The target is a DUF6152 family protein.

Target sequence: MLRKFLIGSALVAGAIVSLAQPALAHHSFAMFDMKKNIKLKGTVRQFQWTNPHVFIELLVRDPSGKMVNWSIEAGAPNILTRQGWKRSIFTPGEQLEIELHPLRSGAPGGAIVSVRKADGTLING

Starting minibinder sequence: PLNEADFTPEERELLALFRELIENPGADEDDLARRINAANRKVMGDDPSPAKQQKIADAMLELAQ

Predicted structure:
């Protein structure tokens, strides 16, 4: 008798988790200040080709002269591939200028808008 | 810590330029960025392996600390 009630509780918890996925995606958009655009010049430390989001880890000099790592979020690999991105489009040591919507928290990061390569090539996020 | 013997001459050039960028905030950053980017292209080529990319990423993290 007690085992049957525990199984029923697990199924309800599983359903709630599945239905929460759209709300979690909505919270991700709320993290970014979509009304602000900033531009950063920096050096690629790492290009993370991962699911559910790709990241550019960019080292940027702050006004005090210190190097600060910015974590810049882009779309999912399958979406970015359709847009012409590939795993090696950016490499460690590469110099980039990145336009992004910053995090509302003020932490060093944001959602990508575009990337300008040193040769002048513009890549839209 | 980085062991220079673990890197090719091209990789050492890239990392030395990146170290200069980090350690010398008074440097001409536009000129240094152009030199770093040229060195990066020599190291990476057209289709760099994930292992090469990770090797340089790890070295840069070490230098930036």
């Amino acid at each position: 008798m007690l085992r049957k009630f525990l199984i029923g509780s697990a199924l309800v918890a599983g359903a709630i988790v599945s239905l929460a996925q759209p709300a979690l995606a909505h919270h991700s958009f709320a993290m970014f200040d979509m009304k602000k655009n900033i531009k950063l010049k920096g050096t690629v430390r790492q290009f993370q080709w991962t699911n559910p989001h790709v990241f550019i880890e960019l080292l940027v000099r702050d006004p005090s002269g210190k190097m600060v790592n910015w974590s810049i979020e882009a779309g999912a690999p399958n979406i970015l591939t359709r847009q012409g991105w590939k795993r090696s489009i950016f490499t460690p040591g590469e110099q980039l200028e990145i336009e992004l919507h910053p995090l509302r928290s003020g932490a060093p990061g944001g959602a990508i808008v575009s990337v300008r390569k040193a040769d002048g090539t513009l890549i839209n996020g | 810590p980085l062991n220079e013997a673990d890197f090719t001459p091209e990789e050492r050039e890239l990392l030395a330029l990146f170290r200069e960028l980090i350690e010398n905030p008074g440097a001409d950053e536009d000129d240094l960025a152009r030199r770093i980017n040229a060195a990066n292209r020599k190291v990476m080529g057209d289709d760099p392996s994930p292992a090469k990319q990770q090797k340089i990423a790890d070295a840069m993290l070490e230098l930036a600390q």

All structures and binding effects here are computed rather than measured, and may be mistaken.

## Candidate 1: methionine 60 to tyrosine

Mutating methionine 60 to tyrosine, in the binder's third helix, is expected to reduce affinity. The methionine rests against the target's Thr43, Pro92 and Gly93. Tyrosine hydrogen-bonds to Thr43 and reaches target Leu59, but leaves Pro92 and Gly93. The binder's Phe18 also trades Thr43 and Leu59 for Gly93, which suggests that the new ring intrudes on space its neighbour already fills.

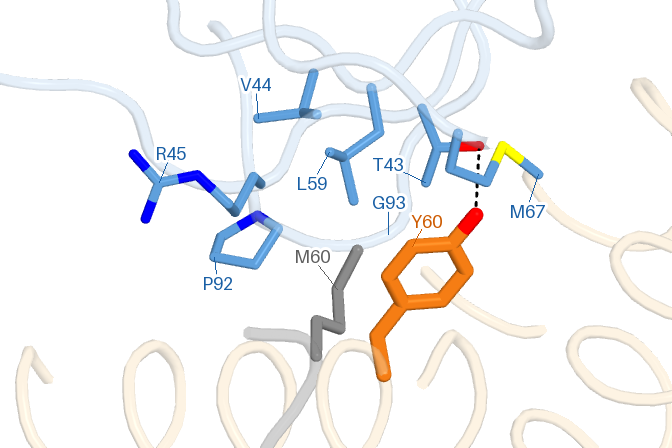
Methionine 60 to tyrosine, with the old side chain in gray, the new one in orange and target residues including Thr43, Leu59, Pro92 and Gly93 in blue. Here and below, any dashes link polar atoms that lie close in one sampled model; the text goes by what most predictions agree on, which may be fewer bonds.

## Candidate 2: asparagine 37 to aspartate

The modelled interface improves on changing asparagine 37 to aspartate in the second helix, and this becomes the running best. The asparagine hydrogen-bonds to the backbone of target Gln95 and lies against Gln95 and Ala118, whereas aspartate only grazes this area. Elsewhere, binder Glu29 settles against target Arg61, and binder Met60 against target Arg45. A small adjustment in fit may be responsible, since the local contacts do not explain the gain.

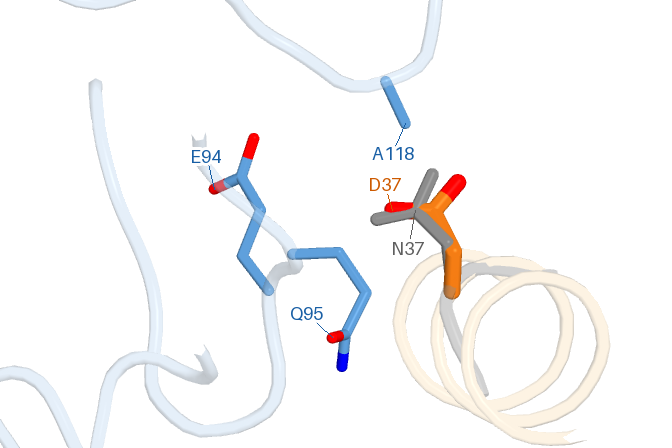
Asparagine 37 to aspartate, with the target's Glu94, Gln95 and Ala118.

## Candidate 3: glutamine 53 to methionine

With glutamine 53 to methionine, in the third helix, the design is predicted to bind more tightly, and the mutation is carried forward. Glutamine lies against Thr91 and Pro92 in a target loop. Methionine keeps that footing and extends to Ser88. A flexible, nonpolar chain probably suits the proline ring better than an amide that makes no hydrogen bond to the target.

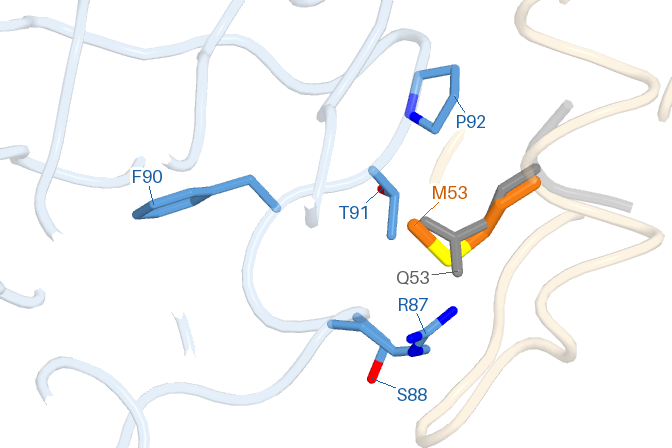
Glutamine 53 to methionine, beside target residues including Ser88, Thr91 and Pro92.

## Candidate 4: isoleucine 56 to valine

Trimming isoleucine 56 to valine in the third helix is predicted to be harmless but brings no advantage, so isoleucine stays. Either side chain touches the target's Pro92, and the other contacts hold. The extra carbon of isoleucine appears dispensable.

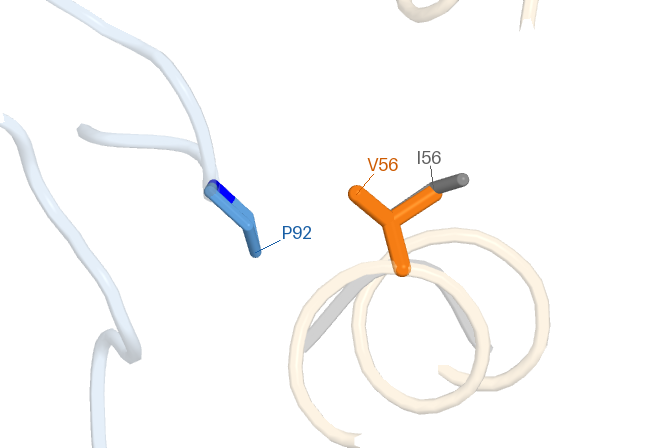
Isoleucine 56 to valine, next to the target's Pro92.

## Candidate 5: asparagine 40 to tyrosine

The candidate carrying asparagine 40 to tyrosine, in the second helix, underperforms badly in silico and is dropped. Asparagine hydrogen-bonds to the target's Thr91 and to the backbone of Pro92, while touching Gly93 and Glu94. Tyrosine only leans on Pro92, and the binder shifts on the target, rearranging the contacts of its first helix. The ring seems too bulky to take over the polar interactions with this loop.

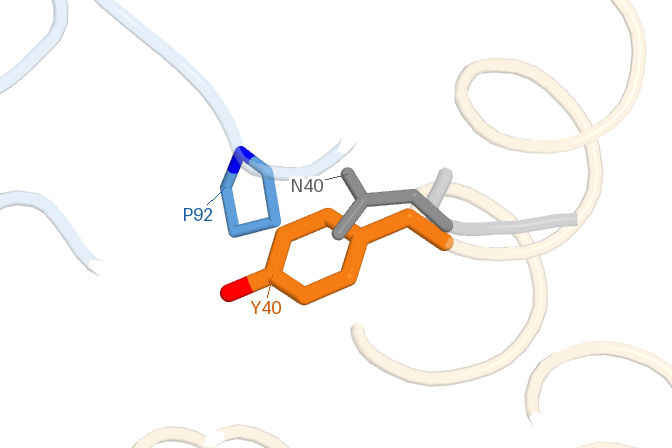
Asparagine 40 to tyrosine near target Pro92, with the old binder superimposed on the new pose.

## Candidate 6: leucine 21 to alanine

Shortening leucine 21 to alanine in the first helix is expected to reduce affinity sharply, so leucine is kept. The backbone hydrogen bond to target Arg61 survives, but the contact with target Met67 disappears. The binder's Ile22, Glu29 and Ile36 also lose their packing against the target's Met67, Arg61 and Gly93, respectively. Leucine's nonpolar bulk probably supports the fit well beyond its own position.

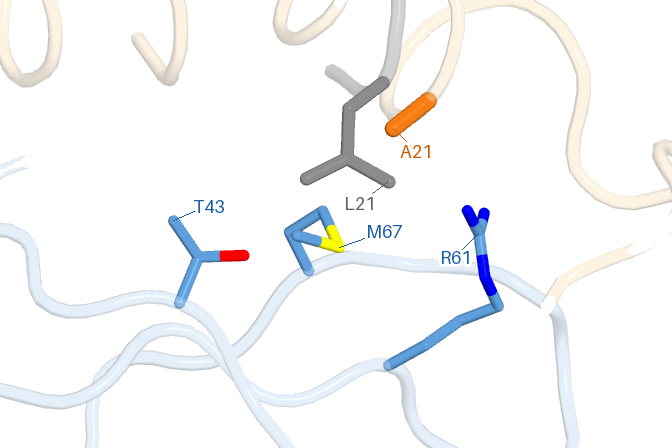
Leucine 21 to alanine, with the target's Thr43, Arg61 and Met67.

## Candidate 7: leucine 61 to valine

Changing leucine 61 to valine in the third helix gives a design predicted to bind more weakly, and the running best stands. Both residues touch the target's Arg45, so the contacts do not account for the difference. Valine's shorter reach or its lower preference for helices could contribute.

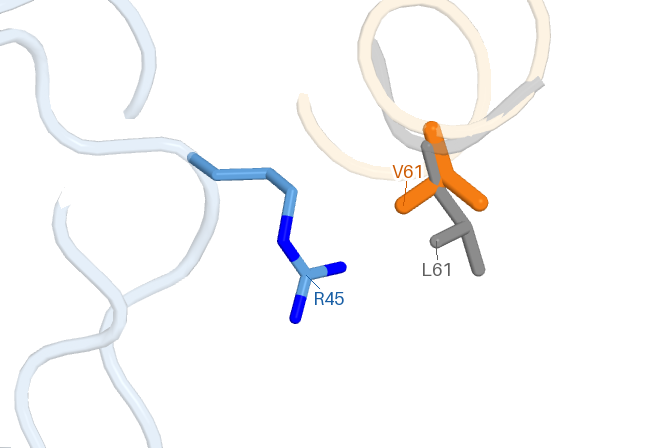
Leucine 61 to valine, alongside the target's Arg45.

## Candidate 8: glutamate 29 to tryptophan

On mutating glutamate 29 to tryptophan in the second helix, the modelled interface deteriorates markedly, and glutamate is retained. Glutamate forms a salt bridge with the target's Arg61. Tryptophan spreads over target Gly42, Arg61 and Met67 but cannot pair with the charge, and binder Ile22 loses touch with Met67. Broader coverage appears to be a poor exchange for the salt bridge.

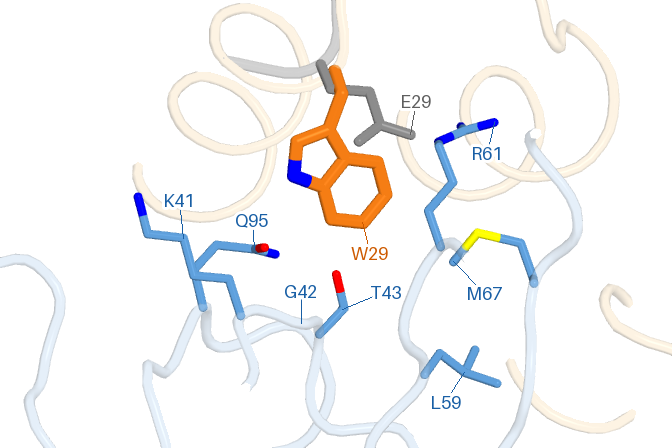
Glutamate 29 to tryptophan, among target residues including Gly42, Arg61 and Met67.

## Candidate 9: aspartate 46 to glutamate

Predicted affinity is essentially unchanged by aspartate 46 to glutamate, in the loop between the binder's second and third helices, and the mutation is not adopted. Aspartate merely brushes the target's Lys86, and glutamate finds no lasting partner. Binder Ile36 slips off target Gln95 at no evident cost. Position 46 looks peripheral, although only acidic residues are compared.

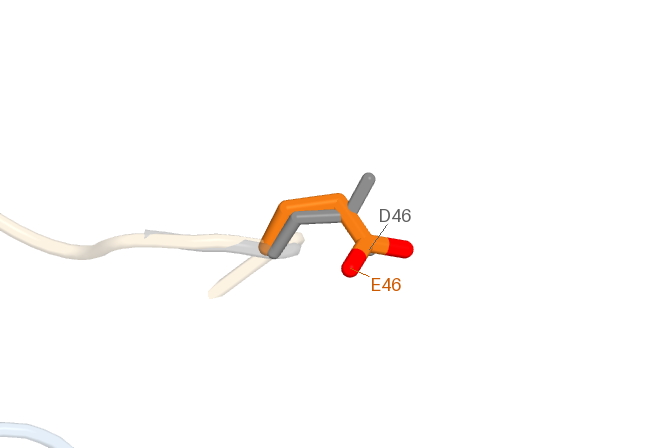
Aspartate 46 to glutamate, with no target residue near enough to be shown.

## Candidate 10: asparagine 40 to arginine

Mutating asparagine 40 to arginine in the second helix is expected to enhance affinity, and it joins the running best. Arginine gives up the hydrogen bond to the backbone of target Pro92, but keeps the one to Thr91 and lies along the target from Thr91 to Glu94. Unlike tyrosine, its long chain can bend along the surface while presenting a polar tip. That plausibly outweighs the loss of contact between binder Ile36 and target Gln95, and between binder Ala57 and target Pro92.

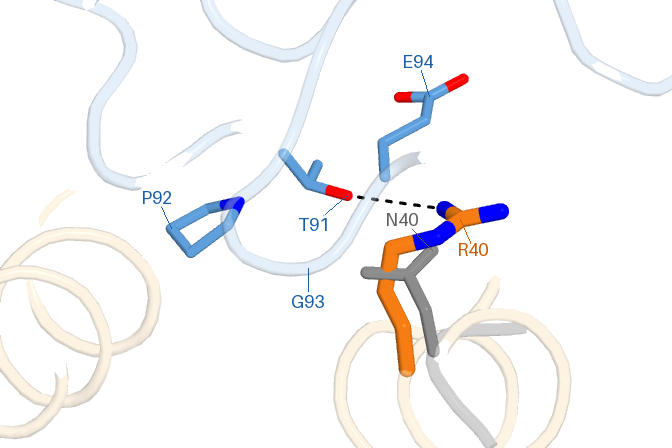
Asparagine 40 to arginine, with the target's Thr91, Pro92, Gly93 and Glu94.

## Candidate 11: isoleucine 56 to tyrosine

Enlarging isoleucine 56 to tyrosine in the third helix is predicted to be very harmful, and isoleucine remains. Tyrosine still touches target Pro92, but its surroundings rearrange. Although some new contacts form, the binder's Ile22, Arg40 and Met60 no longer nestle against the target's Met67, Thr91 and Gly93, respectively. Given that valine is tolerated, the likely problem is a ring too large for the space.

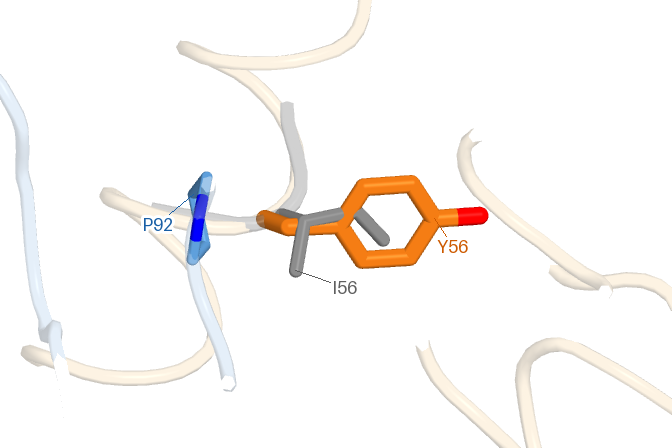
Isoleucine 56 to tyrosine, beside the target's Pro92.

## Candidate 12: methionine 53 to tryptophan

With methionine 53 to tryptophan, in the third helix, the design is predicted to bind far more weakly and is set aside. In the running best, methionine touches the target's Ser88 and Pro92. Tryptophan keeps these and adds Phe47, Arg87 and Thr91, so the contacts alone do not explain the decline. The rigid indole may fit awkwardly against a loop that the slimmer methionine and glutamine can follow.

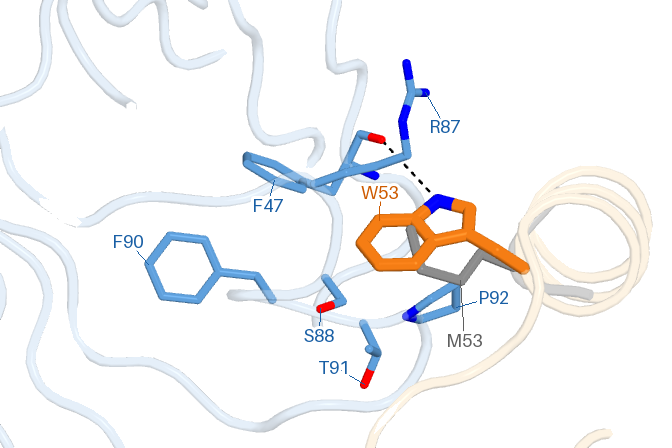
Methionine 53 to tryptophan, with target residues including Phe47, Arg87, Ser88, Thr91 and Pro92.

## Candidate 13: arginine 40 to leucine

The modelled interface deteriorates severely with arginine 40 to leucine in the second helix, so arginine stays. Leucine still meets the target's Gly93 and Glu94, but loses Thr91 and Pro92, and its side chain cannot form hydrogen bonds. Asparagine and arginine both bond to Thr91, while tyrosine and leucine do not and fare much worse. This pattern points to the Thr91 bond as a key requirement.

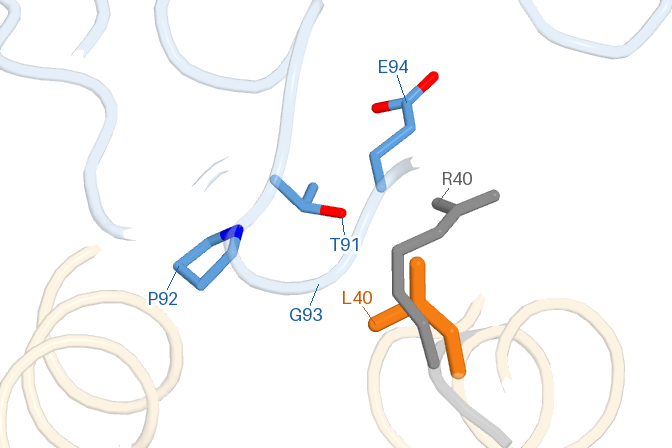
Arginine 40 to leucine, along the target segment from Thr91 to Glu94.

## Candidate 14: methionine 60 to glutamate

Changing methionine 60 to glutamate in the third helix is expected to reduce affinity greatly, and is not carried forward. Glutamate makes a salt bridge with target Arg45 but abandons Pro92 and Gly93, and the hydrogen bond from binder Gln54 to target Gln46 breaks. Tyrosine at this position also leaves Pro92 and Gly93. Covering that patch therefore seems worth more than the polar interaction either replacement offers.

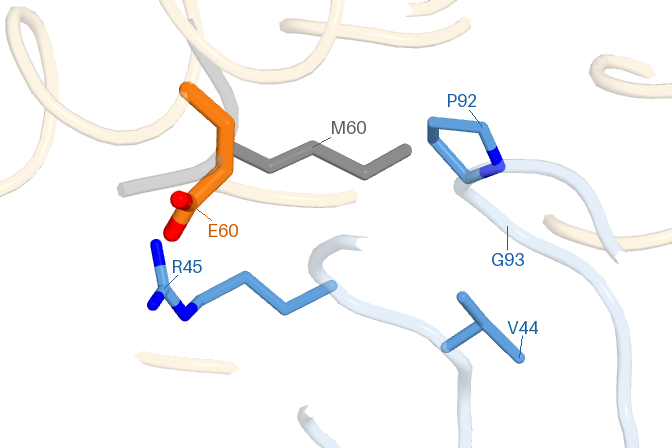
Methionine 60 to glutamate, with the target's Val44, Arg45, Pro92 and Gly93.

## Candidate 15: alanine 64 to valine

The candidate with alanine 64 to valine, near the end of the third helix, performs about as well in silico as the running best, which keeps alanine. Valine turns a glancing approach to target Leu59 into a full contact, while binder Met60 loses target Gly93. These effects may cancel, or both may be minor.

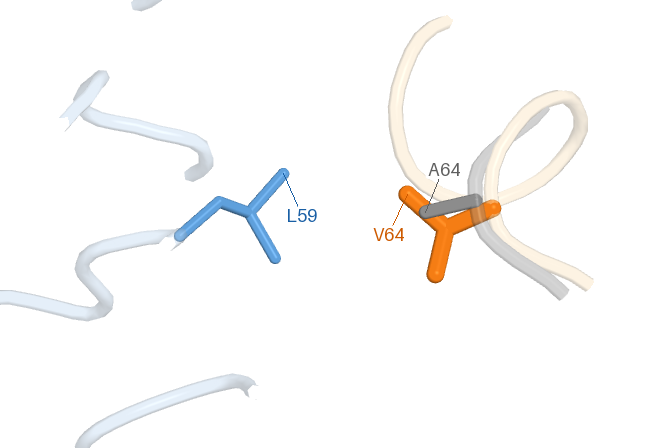
Alanine 64 to valine, next to the target's Leu59.

## Candidate 16: methionine 44 to glutamine

Mutating methionine 44 to glutamine in the second helix is predicted to be strongly harmful, and methionine is kept. Methionine covers the target's Thr91 and Pro92. Glutamine replaces that packing with a hydrogen bond to the Pro92 backbone, and binder Arg40 also loses its snug fit against both residues. The methionine probably supplies nonpolar cover and helps position the arginine a helical turn away.

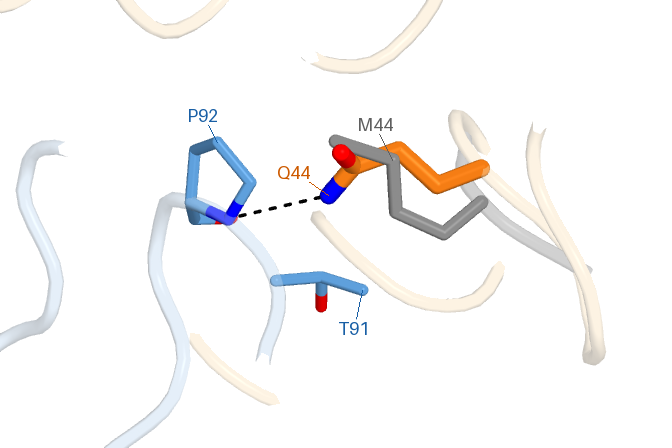
Methionine 44 to glutamine, beside the target's Thr91 and Pro92.

## The best design and what the target favors

The best design combines asparagine 37 to aspartate, glutamine 53 to methionine and asparagine 40 to arginine. It outperforms the starting design in silico by a wide margin, and its interface is predicted with confidence.

Final sequence: PLNEADFTPEERELLALFRELIENPGADEDDLARRIDAARRKVMGDDPSPAKMQKIADAMLELAQ

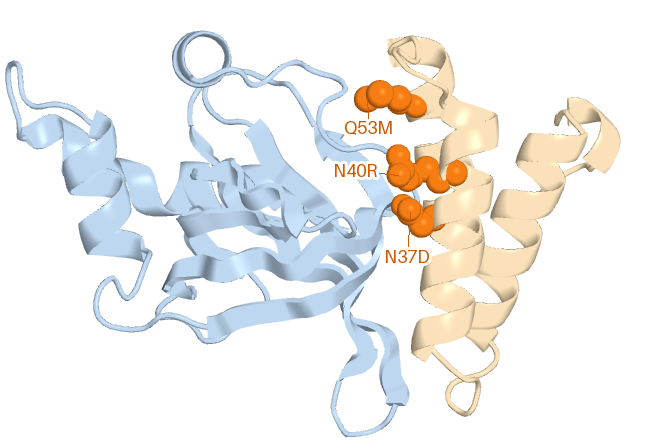
The whole final complex, with the target in pale blue, the binder in pale orange and the side chains that differ from the start as orange spheres.

The predictions favor a binder that fits closely around the target's Thr91, Pro92 and Gly93. Binder position 40 needs a side chain that can hydrogen-bond to Thr91, with arginine the best of those tried. Around it, flexible nonpolar methionine is preferred at positions 44, 53 and 60, and a compact isoleucine or valine at 56. Aspartate is favored over asparagine at 37, and leucine over valine at 61, for less clear reasons.

The target's Arg61 and Met67 provide another anchor, where the models favor an acidic side chain at binder position 29 for the salt bridge and the nonpolar bulk of leucine at 21. Conservative mutations at binder positions 46 and 64 make little predicted difference.

The predictions argue against large aromatic rings at binder positions 29, 40, 53, 56 and 60, against shrinking Leu21, and against a purely nonpolar residue at 40. They also disfavor giving up the packing of Met44 or Met60 on the target's Pro92 in return for a new hydrogen bond or salt bridge.